# Antibody edits against a Streptomyces protein

The target is a pyridoxamine 5'-phosphate oxidase N-terminal domain-containing protein from Streptomyces.

Target sequence: MSEPCPPHPEASQPFGAPHPSPAPHASPAPDSEAATRLARERNVWLCTSRANGTPHVTPVWFVHHLGRWWIGSDERAVKIRNIRRSPTVSLALEDGDHPLVAEGTTRVLTTPFPPEIVAAFREKYGWDVSASRPGAGARVLLEVRTVRWLLAGTAQ

Starting antibody Fv, with heavy chain (HC) and light chain (LC) each numbered sequentially: VH: EVQLVQSGAEVKKPGSSVKVSCKASGYTFTDHYISWVRQAPGQGLEWMGEIDPENGTPYYAQKFQGRVTITADESTSTAYMELSSLRSEDTAVYYCARLSLELGGALDYWGQGTLVTVSS VL: NFMLTQPHSVSESPGKTVTISCTRSSGNLISGSLQWYQQRPGSAPTTVIYRANERPSGVPDRFSGSIDSSSNSASLTISGLKTEDEADYYCQSYGDYDSDPVFGGGTKLTVL

This is the structural model for those sequences.
Amino acid sequence: MSEPCPPHPEASQPFGAPHPSPAPHASPAPDSEAATRLARERNVWLCTSRANGTPHVTPVWFVHHLGRWWIGSDERAVKIRNIRRSPTVSLALEDGDHPLVAEGTTRVLTTPFPPEIVAAFREKYGWDVSASRPGAGARVLLEVRTVRWLLAGTAQ
Amino acid sequence: EVQLVQSGAEVKKPGSSVKVSCKASGYTFTDHYISWVRQAPGQGLEWMGEIDPENGTPYYAQKFQGRVTITADESTSTAYMELSSLRSEDTAVYYCARLSLELGGALDYWGQGTLVTVSS
Amino acid sequence: NFMLTQPHSVSESPGKTVTISCTRSSGNLISGSLQWYQQRPGSAPTTVIYRANERPSGVPDRFSGSIDSSSNSASLTISGLKTEDEADYYCQSYGDYDSDPVFGGGTKLTVL
């Protein structure tokens, strides 16, 4: 039953070391404070799509690592059903005056989870993201790979 | 045992395309991204892009955006990289490699490499 | 974004110890995402260190890795050098905001 509480529950060379963007247009680069905010801010709003195409938005705990947003969940959660149907999501941090907003694609991982992600959740939240409780569904870990940054610290 | 087996060497003319295959075995194909990395003669490693085979979403290095197409066929456990509008500078060994996020994003298994020679 | 700088070449005698450096130009190295690859002539790279200091199964314990935060650099150390250790070595890591691997320029190790 241990979904994270929603108010929560985040910086010689070979030629051609590329920095890809899957987006066809340029996305803004995150500003100089973005790494600190992703490490310290406790909640991100996760937008997923329901079966009828309507949006679902909920705040979740997260860690940000390797250009990815990592979010723990019970496998039975609405957001997991939505993501299995349609893996495209949006994510926004809470401060609309300094907005960090990303679009991404998801995959759903089962245990065992990457050890550095488990450690990052322990450090940030004092919580074992992989731990299940009797009677709950299996734990899953959402891996959200950032496709583009829509807003990167400066309000529009 | 994890293996990535690539298609054989190719000789191409400038302006043409090449498609290299990478057949994976020994693991669940959709559990890991497949990355494509090339190495020109005497040069270092250059990342070209990768694919999530679970949902088919490719990601491309900016340098190759518009010339590279990466795909995966889950039914054959095979990834493909196609590079178009070839030039002599594209002469290189092309590798596929498996990404392991639980190993900190290491490319933990590599194909044997495919030499592509672009000559007039 | 950033570069990973390695010396072009290093050499040392069999039985001795060599250290290969990898310095990140901007932003901090992340130990959880720093790898070392070995590439022998004519062969594909293989992983010898991942997450800064861990060895895949089958890699001898004479290969070790470390991070020095004050110099923003990683090191691959090979003790008890053998002639089969002669190869090119690449470090690799990730930036803070994207998922694209960044490779160092490579270091040619010669065992004399």

Every structure and effect reported here rests on a computed prediction of the interface, not on measurement.

## CDR-L3 and CDR-H3

Would you expect LC D100A, in CDR-L3, to loosen the binder's hold? No, the predicted hold is about the same, so the starting design remains the reference, our best so far. Alanine gives up a salt bridge to target R145, but the pose shifts and LC S99 gains a hydrogen bond to that arginine, which may compensate.

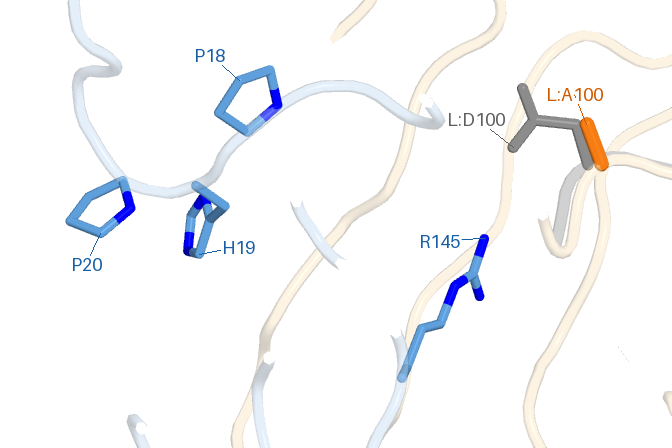
LC D100A beside target R145, with the old side chain gray, the new one orange and target residues blue. Dashes in these pictures mark polar contacts in a single prediction; the text goes by what most predictions agree on, which may be fewer bonds.

Is LC D98E harmful or helpful to the complex? Neither; it is predicted to be roughly neutral and is dropped. Although the pose shifts, both acids only graze target L66 and G67, so the extra length apparently finds no partner.

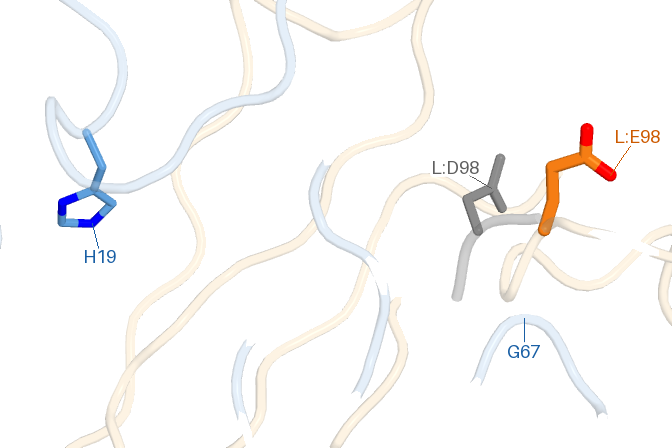
LC D98E with target H19 and G67.

Could HC G105R in CDR-H3, together with LC D96E, cost the binder some grip? Yes, the predicted grip loosens greatly, and the reference stands. HC G105 only brushes target L66, as LC D96 does target H64. The new design cannot be placed reliably. Arginine may crowd a space that suits glycine, but the two edits cannot be separated.

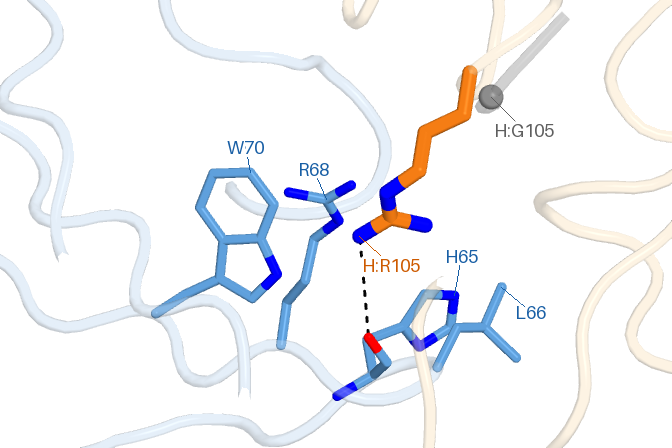
HC G105R with target H65, L66, R68 and W70.

## CDR-H2 beside target R107

In what direction, if any, would HC E54Q move binding? Upward, by prediction, and this design becomes the reference. Glutamate forms a salt bridge with target R107. In a shifted pose, glutamine lies against that arginine and hydrogen-bonds to the backbone of target V108. HC D52 already offers R107 a negative charge, so an amide, which can donate hydrogen bonds as well as accept them, may be worth more than a second acid.

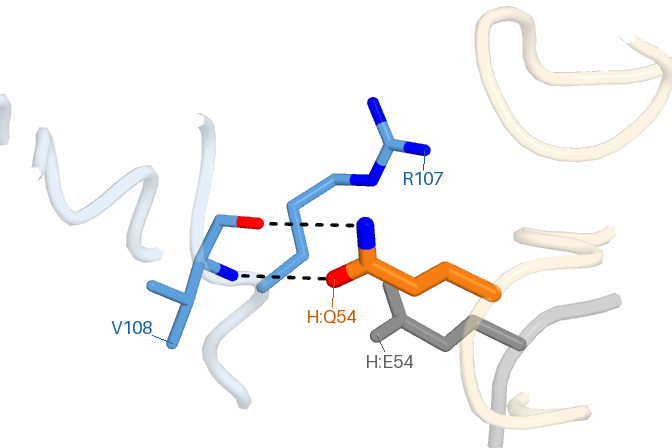
HC E54Q with target R107 and V108.

## CDR-L3 and CDR-H2 along the target's helix and strands

Does LC Y97L bring about stronger binding than the reference? No; predicted binding is similar, and tyrosine stays. Tyrosine touches target P30, A34, A35, L38 and W149, with hydrogen bonds to A35 and W149. Leucine loses those bonds and rests against target A35, H64 and W149. A smaller hydrophobic side chain seems sufficient here.

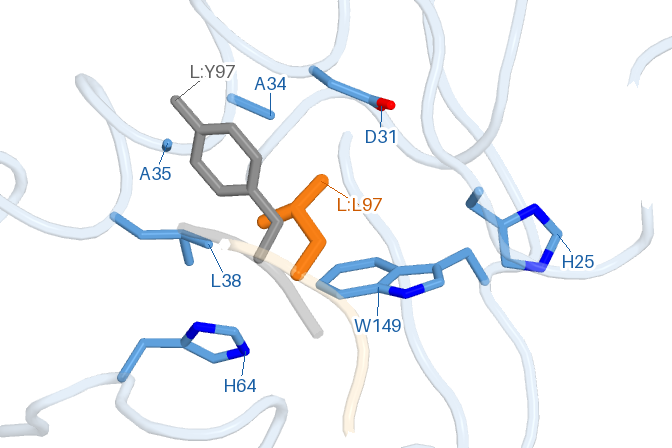
LC Y97L with target A34, A35, L38, H64 and W149.

Would you expect LC S99A to loosen the hold? No, the modelled hold tightens, and the edit joins HC E54Q in the reference. Serine's hydrogen bonds to target R68 and the L66 backbone disappear. Alanine nestles against target G67 and R145 while keeping its own backbone bonded to R145. Burying a hydroxyl means stripping away water, and perhaps serine's bonds do not repay that cost.

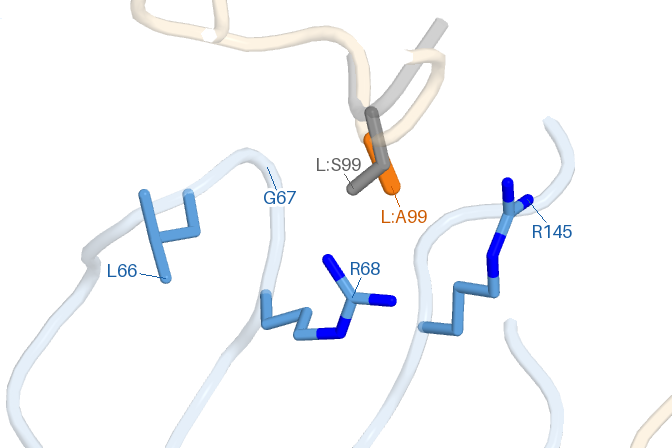
LC S99A with target L66, G67, R68 and R145.

Is HC Y59I, in CDR-H2, harmful or helpful? Very harmful in the prediction, so it is discarded. Isoleucine still touches target R145 but cannot make tyrosine's hydrogen bond to target T105. LC A99 and LC D100 also lose their bonds to R145, though new backbone bonds form elsewhere. The flat ring may help position this arginine for both chains.

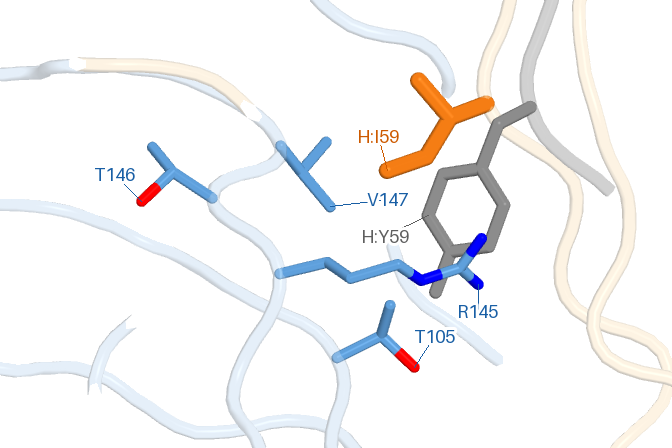
HC Y59I with target T105, R145, T146 and V147.

Could LC D98S cost some grip? No, the computed grip stays much as before, and so does the reference. Serine skims target L66 and G67 just as aspartate does, suggesting that the charge matters little. Elsewhere, HC E50 loses a salt bridge to target R68 without evident penalty.

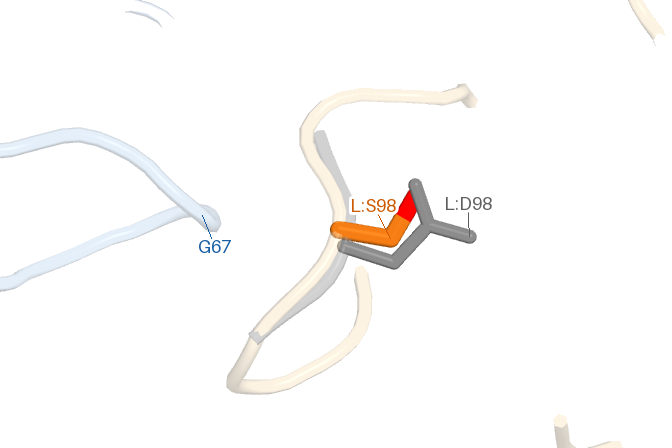
LC D98S beside target G67.

Which way, if any, would HC N55V move binding? Predicted binding stays put, and asparagine is kept. Valine preserves the contact with target P87 and trades a hydrogen bond to the target T106 backbone for packing against target R107, apparently an even exchange.

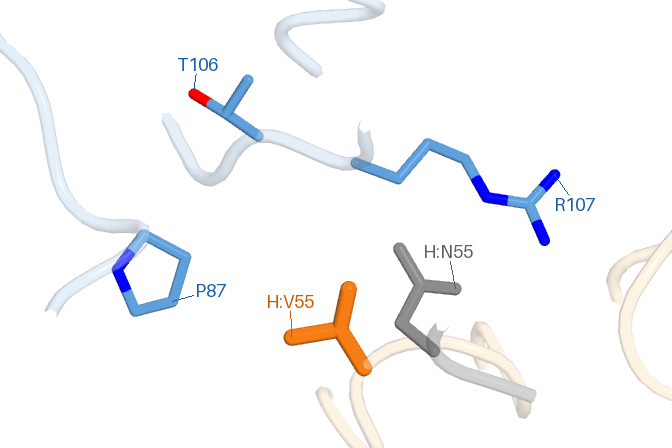
HC N55V with target P87, T106 and R107.

Does LC D98E strengthen binding now that the reference has changed? No; predicted binding again matches the reference, and the edit is left out. Glutamate still makes only glancing contact with target L66 and G67, consistent with a position that contributes little.

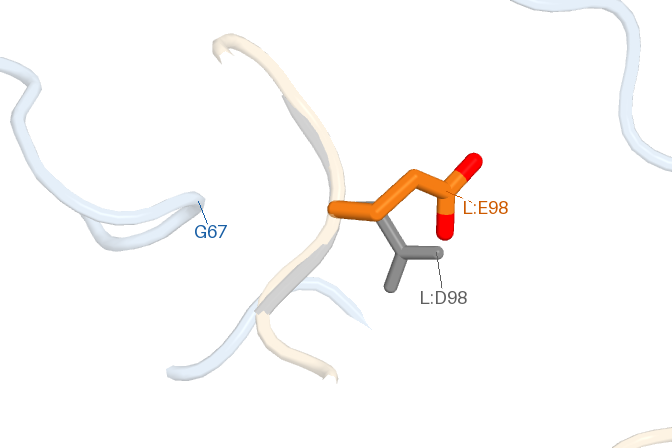
LC D98E beside target G67.

## The heavy-chain loops across the target's strands

Would you expect HC Y33F in CDR-H1, paired with HC N55I, to loosen the hold? Yes, the predicted hold loosens sharply, and neither edit is kept. In the reference, HC Y33 lies against target R107, E143 and R145 and hydrogen-bonds to E143, while HC N55 bonds to the target T106 backbone. Neither replacement side chain can make such bonds, and no dependable pose emerges. Since valine is tolerated at HC position 55, suspicion leans toward the missing hydroxyl, but this pair cannot establish that.

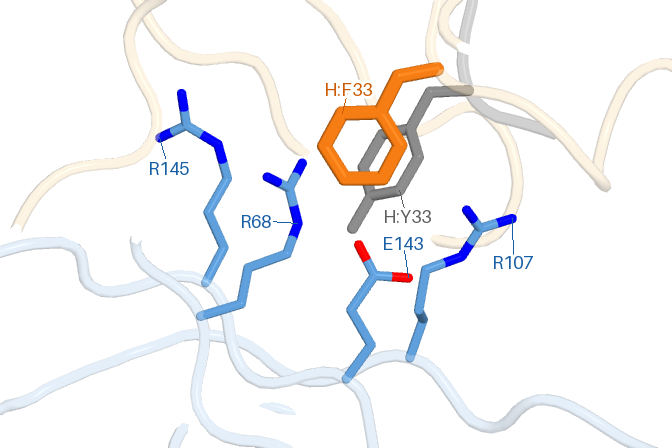
HC Y33F with target R68, R107, E143 and R145.

Is HC E50M in CDR-H2, combined with HC L101R in CDR-H3, harmful or helpful? Severely harmful, by prediction, and the reference stands. HC E50 forms salt bridges with target R68 and R145, and HC L101 fits against target R68, W70 and E143. Removing an acid and adding a positive charge near these arginines plausibly causes repulsion, though the new pose is too uncertain to show it.

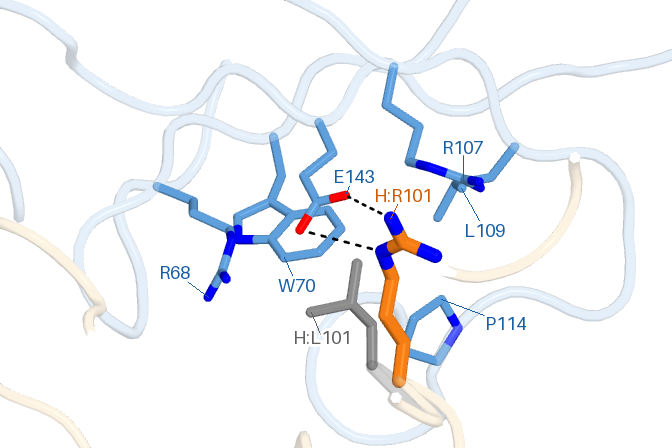
HC L101R with target R68, W70, L109 and E143.

Could HC T57I in CDR-H2, with HC E102R in CDR-H3, cost some grip? No, the predicted grip tightens greatly, and both edits enter the reference. Isoleucine keeps threonine's contact with target T105 and extends its nonpolar surface to target P87. Where glutamate merely rests on target P114, arginine lies along target P112 and hydrogen-bonds to the backbone there and at T110. A long hydrogen-bond donor suits exposed carbonyls in a way an acid cannot.

The pose also shifts: among other changes, HC L101 reaches target L109 and HC E50 parts from target R68. Either edit, or both, could account for the gain.

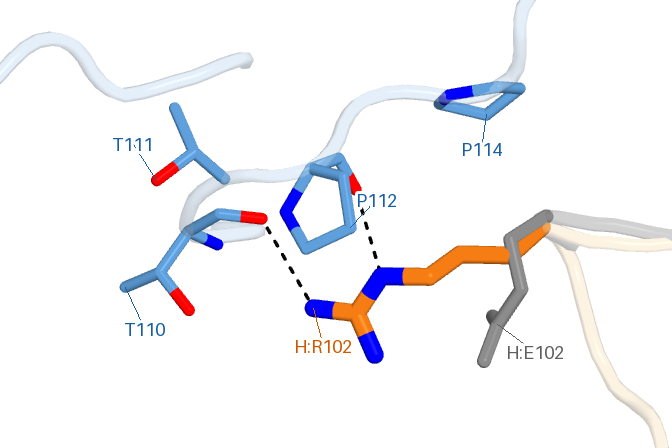
HC E102R with target T110, T111, P112 and P114, the old binder laid onto the new pose.

## CDR-L3 near target H64

In what direction would LC S93K with LC D96Y move binding? In neither, as modelled, so the pair is set aside. LC position 93 has no lasting target contact with either side chain. At LC position 96, a backbone hydrogen bond to target H64 gives way to tyrosine packing against target A35, L38 and H64. The pose shifts and light-chain contacts with target H65, L66 and G67 are lost, possibly cancelling any benefit.

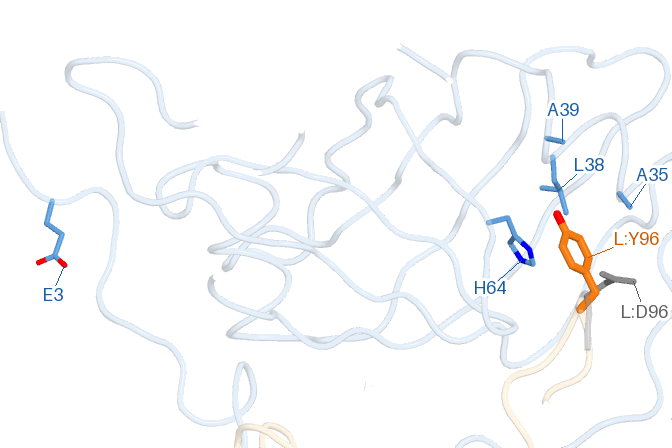
LC D96Y with target A35, L38, A39 and H64.

## Around target E143 and R145

Does HC Y33F, now with LC S26Y in CDR-L1, bring about stronger binding? No, predicted binding is far weaker, and the reference is unchanged. Neither residue at LC position 26 steadily touches the target. Phenylalanine still meets target R107 and R145 but loses both packing and the hydrogen bond at target E143. In the shifted pose, HC R102 also lets go of target T110. The missing hydroxyl is again the likelier cause, although HC Y33F is never tested alone.

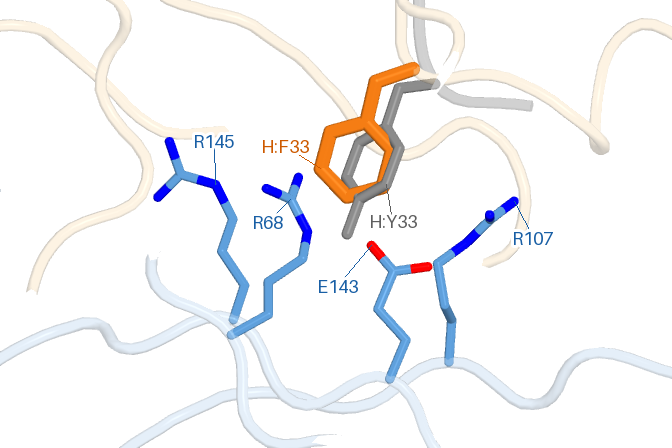
HC Y33F among target R68, R107, E143 and R145.

Would you expect HC Y33W with HC E50R to loosen the hold? Yes, the computed hold is far looser, and both edits are dropped. Tryptophan is bulkier than tyrosine and lacks the hydroxyl that bonds to target E143. Arginine puts a like charge where HC E50 pairs with target R145. Either could be disruptive, and there is no trustworthy pose to help tell them apart.

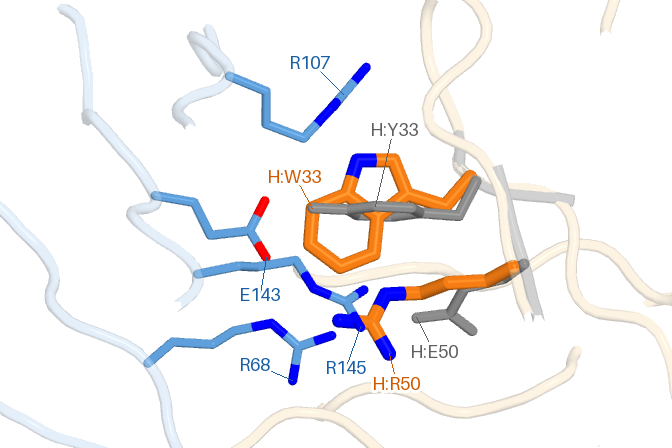
HC Y33W and HC E50R with target R68, R107, E143 and R145, the variant laid onto the earlier design's pose.

## The whole interface

The best design overall carries HC E54Q, HC T57I, HC E102R and LC S99A. It is predicted to bind far better than the start, with a confidently modelled interface.

Final sequence: VH: EVQLVQSGAEVKKPGSSVKVSCKASGYTFTDHYISWVRQAPGQGLEWMGEIDPQNGIPYYAQKFQGRVTITADESTSTAYMELSSLRSEDTAVYYCARLSLRLGGALDYWGQGTLVTVSS VL: NFMLTQPHSVSESPGKTVTISCTRSSGNLISGSLQWYQQRPGSAPTTVIYRANERPSGVPDRFSGSIDSSSNSASLTISGLKTEDEADYYCQSYGDYDADPVFGGGTKLTVL

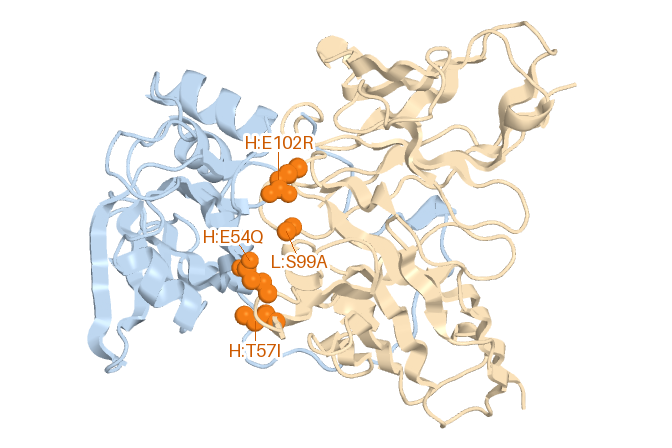
The final complex, with the target pale blue, the binder pale orange and side chains that differ from the start as orange spheres.

So what does this target want from a binder? The predictions favor a heavy-chain core built around target R107, E143 and R145. Acids at HC positions 50 and 52 pair with the arginines, tyrosines at HC 33 and 59 supply both rings and hydroxyls, and leucine at HC 101 covers the patch by target W70.

Around that core, they favor a neutral amide at HC 54, a small nonpolar side chain at LC 99 and, as a pair, isoleucine at HC 57 with a backbone-binding arginine at HC 102. They tolerate the substitutions tried singly at HC 55 and LC 97, 98 and 100, so a visible bond is not always a necessary one.

They disfavor isoleucine at HC 59 and the combinations that replace HC Y33, remove the acid at HC 50, or put arginine at HC 101 or 105. Positive charge appears welcome beside the backbone of target T110 to P112, but best kept away from the target's own arginines.